# Mutations at the interface of a minibinder with shikimate kinase

The target, shikimate kinase: MKIVLIGYRGCGKSTLGRELSARLGWALLDIDRGIEQKRPGKTLTDLWLDIGDDAFRDIEADVVREMCGRNECVISFGAGSLGRPENRLHACRDALVVYLDMTTEALWERIQADPKSAATRPNLAGGGFDEVEAMMGARDPVYRQCADLRVDATLPPEQLAAVVIAEYEAHHK

The starting minibinder: QELERIGTYTEPASSPEEARARAAEFLRANLEEGWRADNPSFPLSDDEFAIELIGPQGEYLLVRARRQ

The predicted pose of the binder on its target:
Amino acid sequence: MKIVLIGYRGCGKSTLGRELSARLGWALLDIDRGIEQKRPGKTLTDLWLDIGDDAFRDIEADVVREMCGRNECVISFGAGSLGRPENRLHACRDALVVYLDMTTEALWERIQADPKSAATRPNLAGGGFDEVEAMMGARDPVYRQCADLRVDATLPPEQLAAVVIAEYEAHHK
Amino acid sequence: QELERIGTYTEPASSPEEARARAAEFLRANLEEGWRADNPSFPLSDDEFAIELIGPQGEYLLVRARRQ
């Protein structure tokens, strides 16, 4: 059995994943890093440009299948990785699937505060906010369908990790 | 135009293939400015597909298409 983390970009999957990995003594796997390993030296952007979206998704499906076949690990899914139904099947099988949920407003604020997005200007909120809202609206039903547990991603990672571990232990026992 | 570069397309692509081509064209032209694809595609519904590109200042470019 394993823990799978899902959610929109900027929701804190990597931070929670590191906390869970440390507390459980489990490997932390990341679908996007696994994709990059199939083509060493390429960023996700370069790879997507070089091979196209369909081939990118084919590589992703292979990585999902490989990583989801493991036990006693934490797997962070890419924001778009549940677009293919086959990836949903692998994510949900023999796993506790945790959806790091937050409102569009809270996610927008976190994206605005992220150092990698710290240069983002607040004056783009209307255009950028509407796009985030649209993408979240499309993804949310898929995330809810796959999730065994939804958590408020605005809570501290330490608190989230405690909730996730308690739920995992309840599932296991 | 520069506004289109930092904004969003107002018109959907005519097909998923056109959406991919449009997104790739934009991304190639704007890589040096820090635009990126980070696991970018997702079905919006049974009939609609989207590709999300991310700008250096947190801008979004959402390239939408209806499936036939």

All structures and outcomes described here are computational predictions, and none was tested by experiment.

## Trial 1: p.Thr8Phe/p.Leu27Met/p.Leu44Phe

Relative to the starting design, which served as the reference, p.Thr8Phe/p.Leu27Met/p.Leu44Phe made the predicted interaction far weaker. Binder Thr8 had rested against target Glu131, binder Leu27 against target Thr45, Trp48 and Leu49, and binder Leu44 against target Ala138. The larger or longer replacements may have crowded these contacts, but the variant could not be placed reliably, and no single mutation could be blamed.

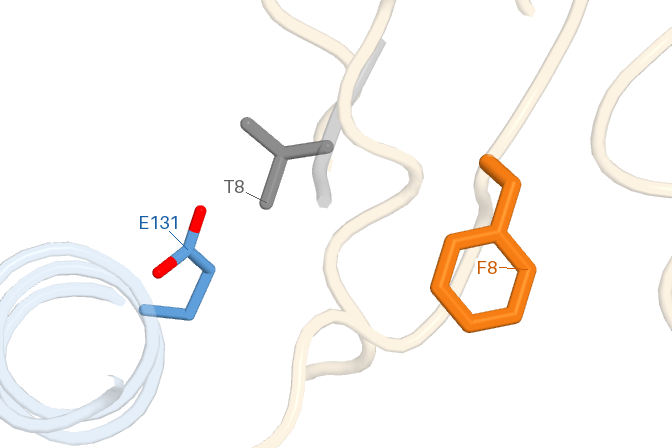
The p.Thr8Phe mutation near target Glu131, overlaid on the reference pose, with the old side chain gray, the new one orange and target residues blue. Here and below, any dashes link polar atoms that lie close in one sampled model; a bond that most other predictions lack is treated as absent in the text.

## Trial 2: p.Ala24Leu

When p.Ala24Leu was introduced into the unchanged reference, the prediction was looser binding. Ala24, in the binder's helix, had only grazed target Trp48 and Leu49. Leucine might seem a natural partner for these hydrophobic residues, yet no dependable complex emerged, perhaps because the gap admitted little more than a methyl group. Alanine was retained.

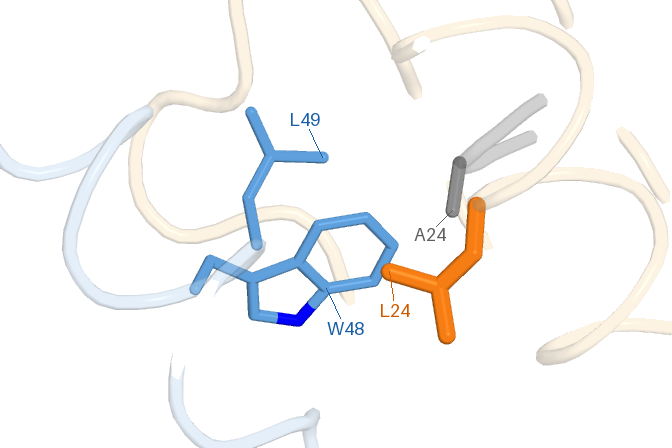
The p.Ala24Leu mutation beside target Trp48 and Leu49.

## Trial 3: p.Phe42Leu

In the case of p.Phe42Leu, predicted binding suffered severely. Phe42, on the binder's third strand, had lain against target Gly80, Gly83, Arg139 and Val142. Glycines leave backbone exposed for a flat ring to cover, and the smaller, branched leucine probably covered it poorly, although its own contacts were uncertain. Phenylalanine stayed.

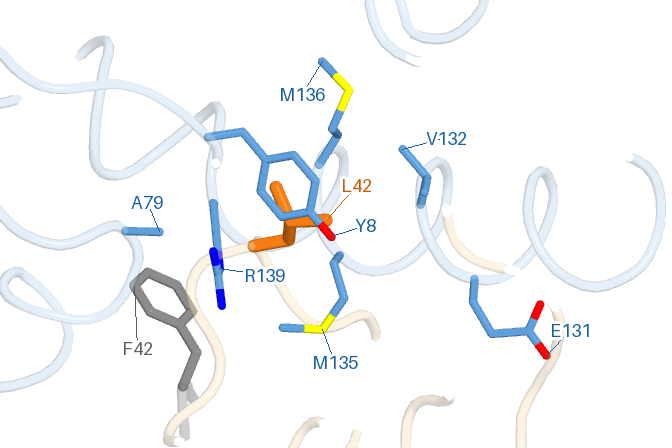
The p.Phe42Leu mutation on the reference pose, among target residues including Tyr8, Met135 and Arg139.

## Trial 4: p.Arg20Ser/p.Leu27Ser/p.Asn39Asp

With p.Arg20Ser/p.Leu27Ser/p.Asn39Asp, the modelled association seemed to deteriorate sharply, and the reference stood. The serines removed binder Arg20, which had formed a salt bridge with target Asp53, and the hydrophobic bulk of binder Leu27. Binder Asn39 had hydrogen-bonded to target Asp32, Arg57, Glu60 and Ser81, so an aspartate risked repulsion from the acidic pair. The variant had no reliable pose, and these possible costs could not be separated.

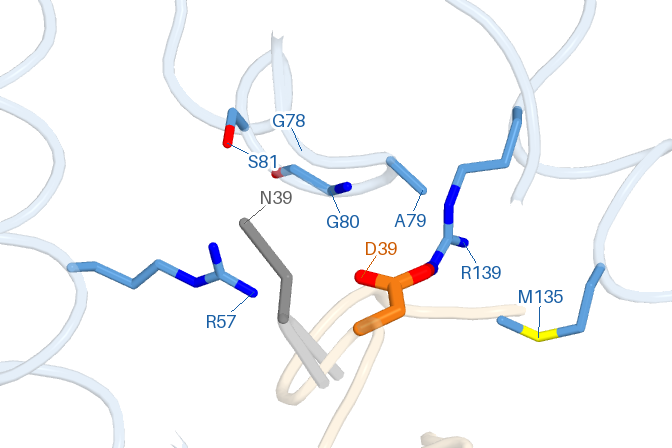
The p.Asn39Asp mutation with target residues including Arg57, Gly80 and Ser81.

## Trial 5: p.Gly58His

For the binder in complex with the target, p.Gly58His was predicted to be a strongly affinity-reducing change and was discarded. Gly58, on the binder's fifth strand, had made no persistent target contact, and the variant's placement was uncertain, so contacts did not explain the result. Glycine permits backbone angles that are costly for other residues, and the binder's fold may have needed that freedom.

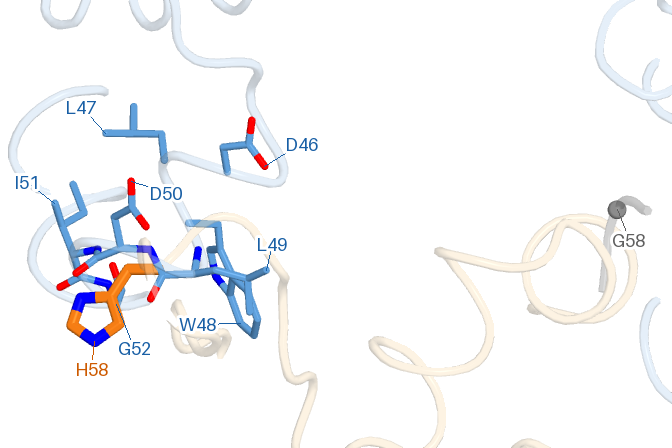
The p.Gly58His mutation on the reference pose, with target residues Asp46 through Gly52.

## Trial 6: p.Ala24Lys

Compared with the reference, p.Ala24Lys made the computed interaction much weaker. A long, charged chain replaced the methyl group that had brushed target Trp48 and Leu49, and no trustworthy arrangement was found. Since leucine had also fared poorly, limited space was a plausible common cause, perhaps compounded here by charge beside a hydrophobic surface. The reference kept alanine.

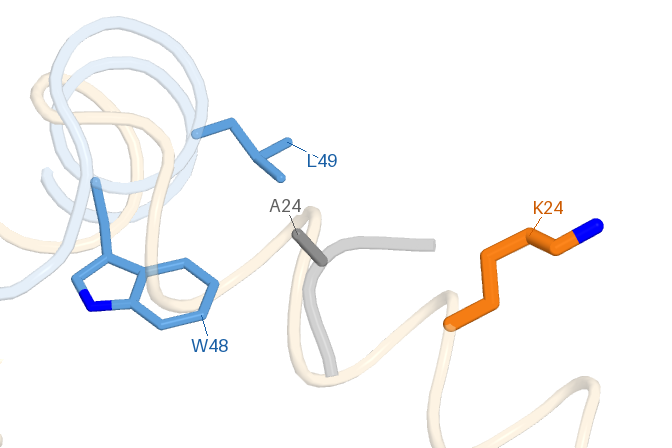
The p.Ala24Lys mutation on the reference pose, beside target Trp48 and Leu49.

## Trial 7: p.Leu31Gln/p.Asn39His/p.Glu52Trp

Introducing p.Leu31Gln/p.Asn39His/p.Glu52Trp gave looser predicted binding, and the set was dropped. Binder Leu31 had touched target Leu49, while binder Glu52 had made a salt bridge to target Arg9 and a hydrogen bond to target Tyr8. Tryptophan could not supply that charge, and histidine may have fitted poorly into the polar network of binder Asn39. The new contacts, and each mutation's share of the loss, remained unresolved.

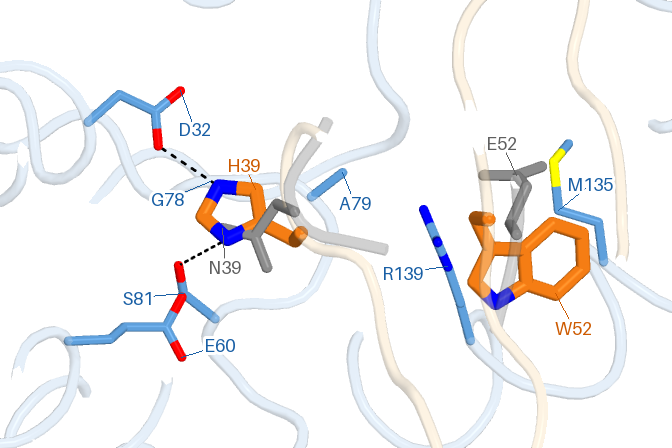
The p.Asn39His/p.Glu52Trp mutations with target residues including Asp32, Glu60 and Met135.

## Trial 8: p.Asp38Ser

As for p.Asp38Ser, predicted binding was essentially unaffected. Binder Asp38 had sat near the like charge of target Asp32, whereas serine only skimmed target Arg9. Binder Pro40 gained contact with target Phe56, but binder Asn39 lost its hydrogen bond to target Glu60, and binder Phe42 left target Val142. These losses may have offset any relief from repulsion, and aspartate remained in the reference.

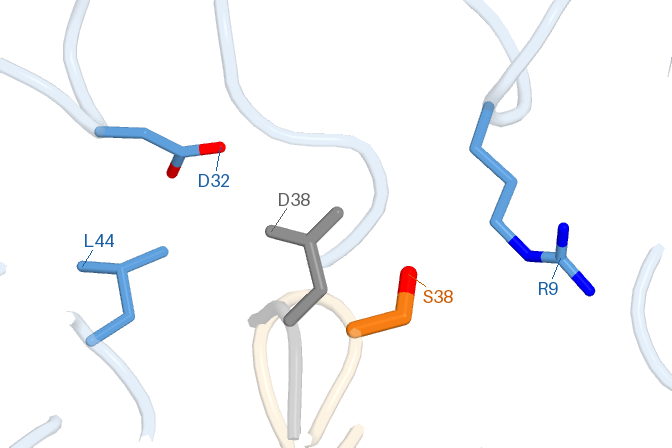
The p.Asp38Ser mutation near target Arg9, Asp32 and Leu44.

## Trial 9: p.Ala37Leu/p.Ser41Gly/p.Glu52Leu

With p.Ala37Leu/p.Ser41Gly/p.Glu52Leu, the computed association appeared to deteriorate greatly, leaving the reference unchanged. Binder Ala37 had contacted target Thr45 and Trp48, and binder Ser41 had hydrogen-bonded to target Asp53 and Arg57. The mutations added bulk at the first position, removed a hydroxyl at the second and neutralized binder Glu52, the partner of target Arg9. No credible complex was available to show which mattered.

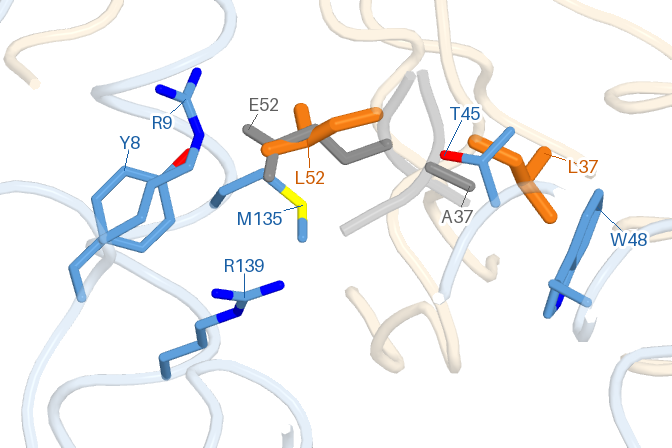
The p.Ala37Leu/p.Glu52Leu mutations on the reference pose, with target residues including Arg9, Thr45 and Trp48.

## Trial 10: p.Leu27Phe/p.Phe42Ser/p.Leu62Val

Within the modelled complex, p.Leu27Phe/p.Phe42Ser/p.Leu62Val was a strongly affinity-reducing change and was set aside. Losing the ring of binder Phe42 was a likely contributor, given the result with leucine alone. However, the contacts of binder Leu27 around target Trp48, and of binder Leu62 with target Glu131 and Met135, could also have suffered. The variant's geometry was too uncertain to tell.

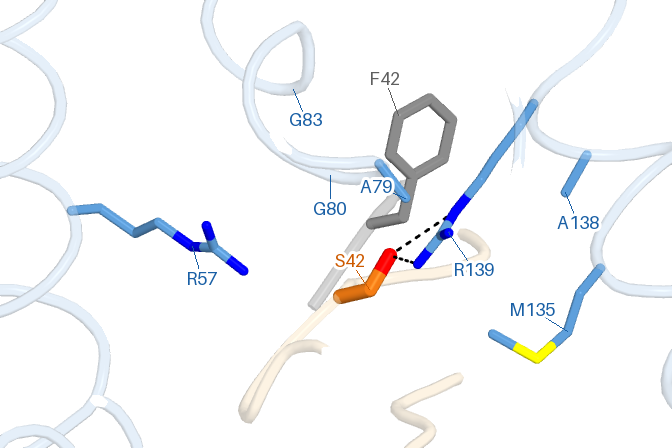
The p.Phe42Ser mutation with target residues including Gly80, Gly83 and Arg139.

## Trial 11: p.Leu31Pro

Relative to the reference, p.Leu31Pro weakened the predicted interaction. Binder Leu31 had leaned on target Leu49 from the helix. Proline has less reach and lacks the amide hydrogen used in helical bonding, so it may have disturbed both contact and helix, though no firm pose confirmed this. Leucine was kept.

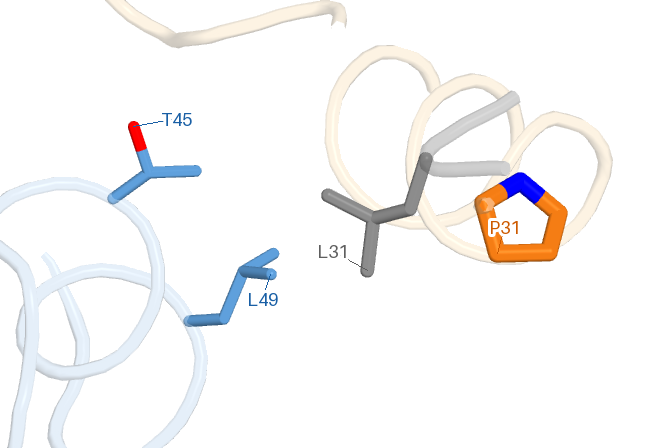
The p.Leu31Pro mutation near target Thr45 and Leu49.

## Trial 12: p.Ser41Gln

Once p.Ser41Gln was introduced, the model gave far looser binding. Ser41, in a binder loop, had hydrogen-bonded to target Asp53 and Arg57, reaching the latter through its backbone as well. So close an approach probably left little room for glutamine, despite its own capacity for hydrogen bonding. The variant could not be positioned with confidence and was not carried forward.

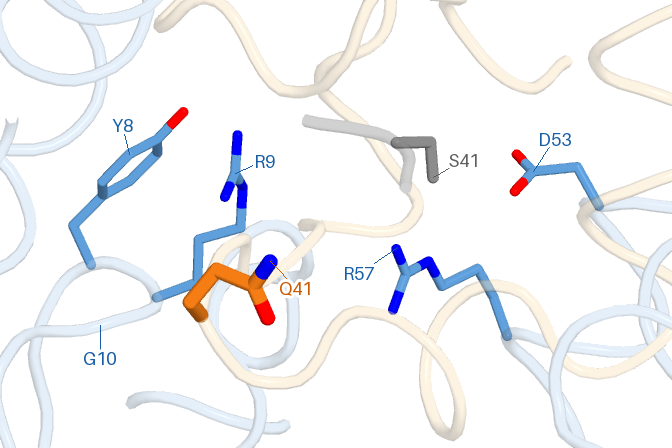
The p.Ser41Gln mutation on the reference pose, with target residues including Arg9, Asp53 and Arg57.

## Trial 13: p.Gly7Leu

In the case of p.Gly7Leu, predicted binding improved, and the variant became the reference. Gly7, on the binder's first strand, had lacked a steady partner, whereas leucine met target Leu124. The pose shifted: binder Arg5 and Ile6 reached target Ile111 and Val132, respectively, binder Thr8 paired its backbone with that of target Ala125, and binder Tyr60 left target Val132. Leucine probably both added hydrophobic contact and steadied the strand.

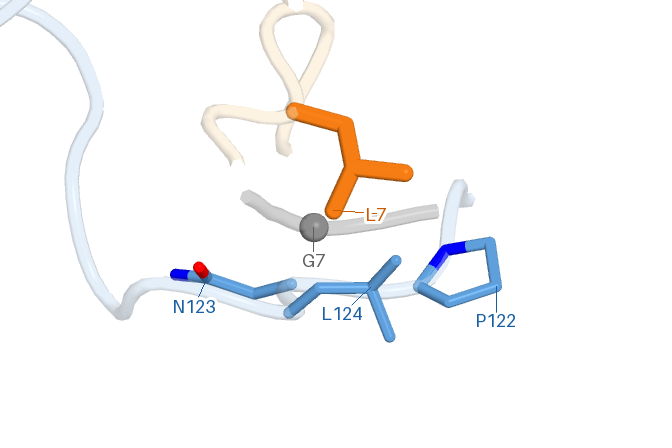
The p.Gly7Leu mutation beside target Pro122, Asn123 and Leu124.

## Trial 14: p.Arg20Gln/p.Ala37Leu/p.Ser41Gly

With p.Arg20Gln/p.Ala37Leu/p.Ser41Gly, the modelled association seemed to improve, and all three mutations entered the reference. Binder Gln20 and Leu37 preserved their predecessors' contacts with target Asp53 and Thr45, respectively, and each added target Trp48. Binder Gly41 bonded to target Asp53 and Arg57 through its backbone alone.

As the pose shifted, binder Asp38 gained a salt bridge with target Arg9 and binder Pro40 settled against target Phe56 and Arg57, while binder Asn39 lost hydrogen bonds to target Asp32 and Arg57. Fuller packing may explain the gain, but no mutation was isolated. Two of them had appeared in trial 9, suggesting that p.Glu52Leu or the different background accounted for that loss.

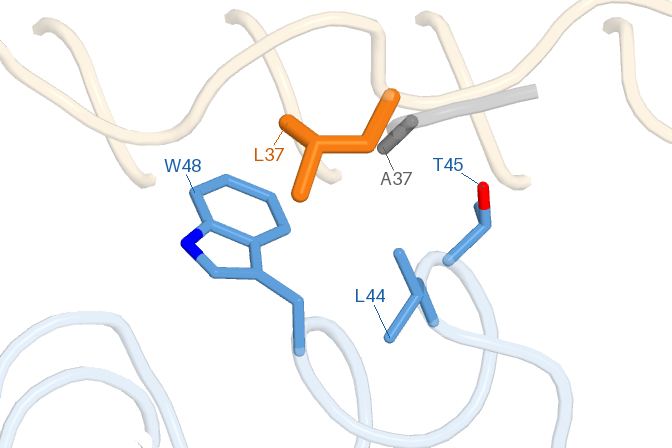
The p.Ala37Leu mutation beside target Leu44, Thr45 and Trp48.

## Trial 15: p.Glu4Asp/p.Ile6Ser/p.Pro40Leu

For the bound minibinder, p.Glu4Asp/p.Ile6Ser/p.Pro40Leu was computed to be an affinity-reducing change and was not adopted. Binder Asp4 lost glutamate's faint contact with target Gln112, and binder Ser6 merely brushed target Thr120 and Asn123, whereas isoleucine had rested on target Val132. Binder Leu40 kept target Phe56 but lost proline's contacts with target Trp48 and Arg57. In the shifted pose, binder Gly41 also lost its bond to target Asp53. Poorer packing in either region could have been responsible.

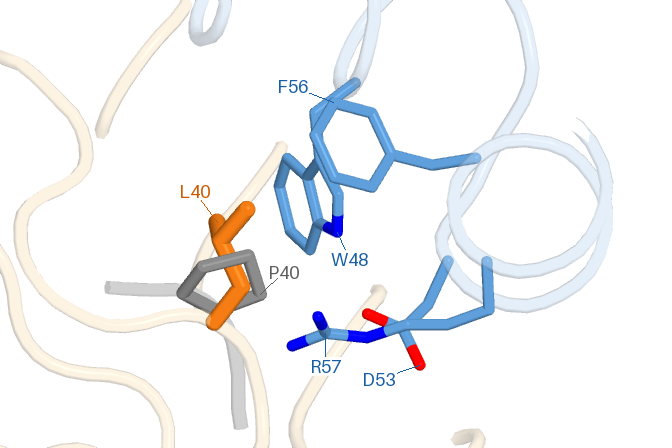
The p.Pro40Leu mutation with target Trp48, Asp53, Phe56 and Arg57.

## Trial 16: p.Glu4Val

Against the reference, p.Glu4Val made the predicted interaction stronger, and the variant took its place. Binder Glu4 had scarcely reached target Gln112. Valine nestled against target Arg110 and Ile111 and made main-chain hydrogen bonds with target Arg110 and Gln112, perhaps because its β-branched side chain favors an extended backbone. Binder Thr10 also paired with target Asn123, and binder Phe26 met target Arg121. These gains apparently outweighed the withdrawal of binder Pro40 from target Trp48 and of binder Phe42 from target Gly80 and Gly83.

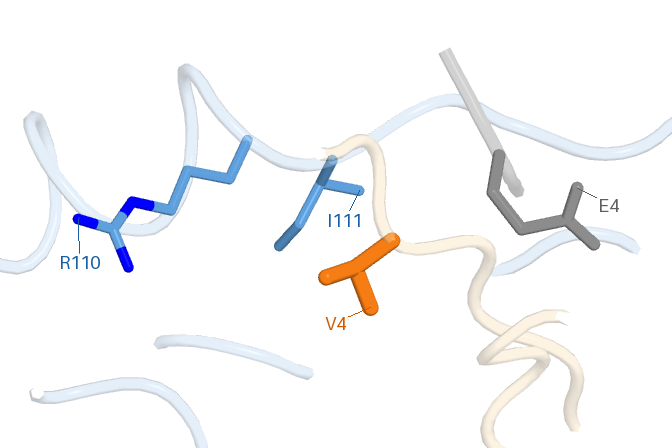
The p.Glu4Val mutation beside target Arg110 and Ile111, with the previous binder overlaid on the new pose.

## Trial 17: p.Leu3Val/p.Leu37Glu/p.Leu62Ile

When p.Leu3Val/p.Leu37Glu/p.Leu62Ile was introduced, much looser binding was predicted, and the reference stood. Binder Leu3 had contacted target Gln112, and binder Leu62 had lightly touched target Glu131 and Met135. The most drastic chemical change put a carboxylate where binder Leu37 had covered target Thr45 and Trp48. Burying that charge was a plausible penalty, but it was not tested alone, and the variant's pose was unreliable.

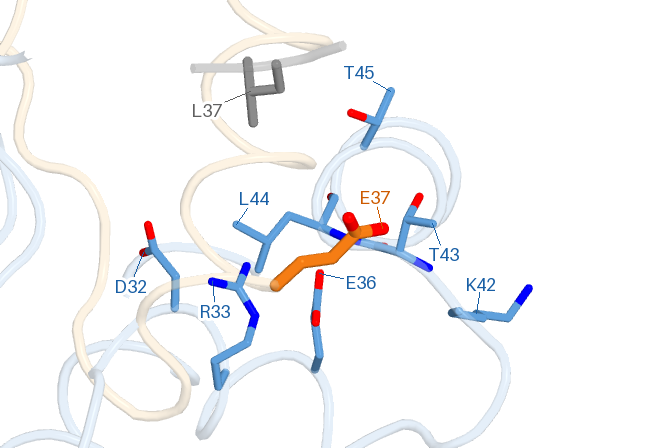
The p.Leu37Glu mutation on the reference pose, with target residues including Asp32, Glu36 and Thr45.

## The final design: p.Glu4Val/p.Gly7Leu/p.Arg20Gln/p.Ala37Leu/p.Ser41Gly

The variant from trial 16 was the best overall, with a confidently modelled interface and far better predicted binding than the start.

Its sequence: QELVRILTYTEPASSPEEAQARAAEFLRANLEEGWRLDNPGFPLSDDEFAIELIGPQGEYLLVRARRQ

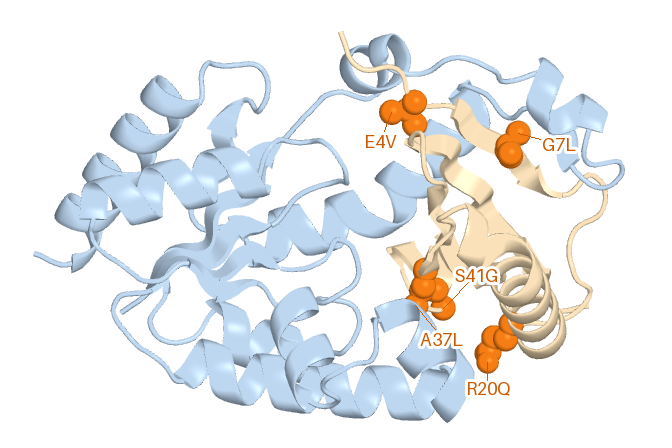
The final complex, with the target pale blue, the binder pale orange and side chains that differ from the start as orange spheres.

## What the predictions favored

The predictions favored an extended N-terminal segment with aliphatic side chains, as in binder Val4, Ile6 and Leu7. In the final complex, binder Val4 paired its backbone with target Arg110 and Gln112, while binder Ile6, Thr8 and Thr10 paired with target Gly127, Ala125 and Asn123, respectively.

They also favored largely nonpolar cover for target Thr45, Trp48 and Leu49, supplied by binder Leu27, Leu31 and Leu37, with a small Ala24 and a neutral Gln20 alongside. The compact binder loop of Pro40 and Gly41 suited target Asp53, Phe56 and Arg57, and an aromatic binder Phe42 suited target Ala138 and Arg139. Acidic binder Asp38 and Glu52 ended in salt bridges with target Arg9 and Arg139, respectively.

Single mutations argued against long side chains at binder positions 24 and 41, proline at 31, histidine at 58 and loss of the ring at 42. Combined mutations suggested, less securely, avoiding charge at binder position 37 and keeping Ile6, Leu27, Pro40 and Glu52.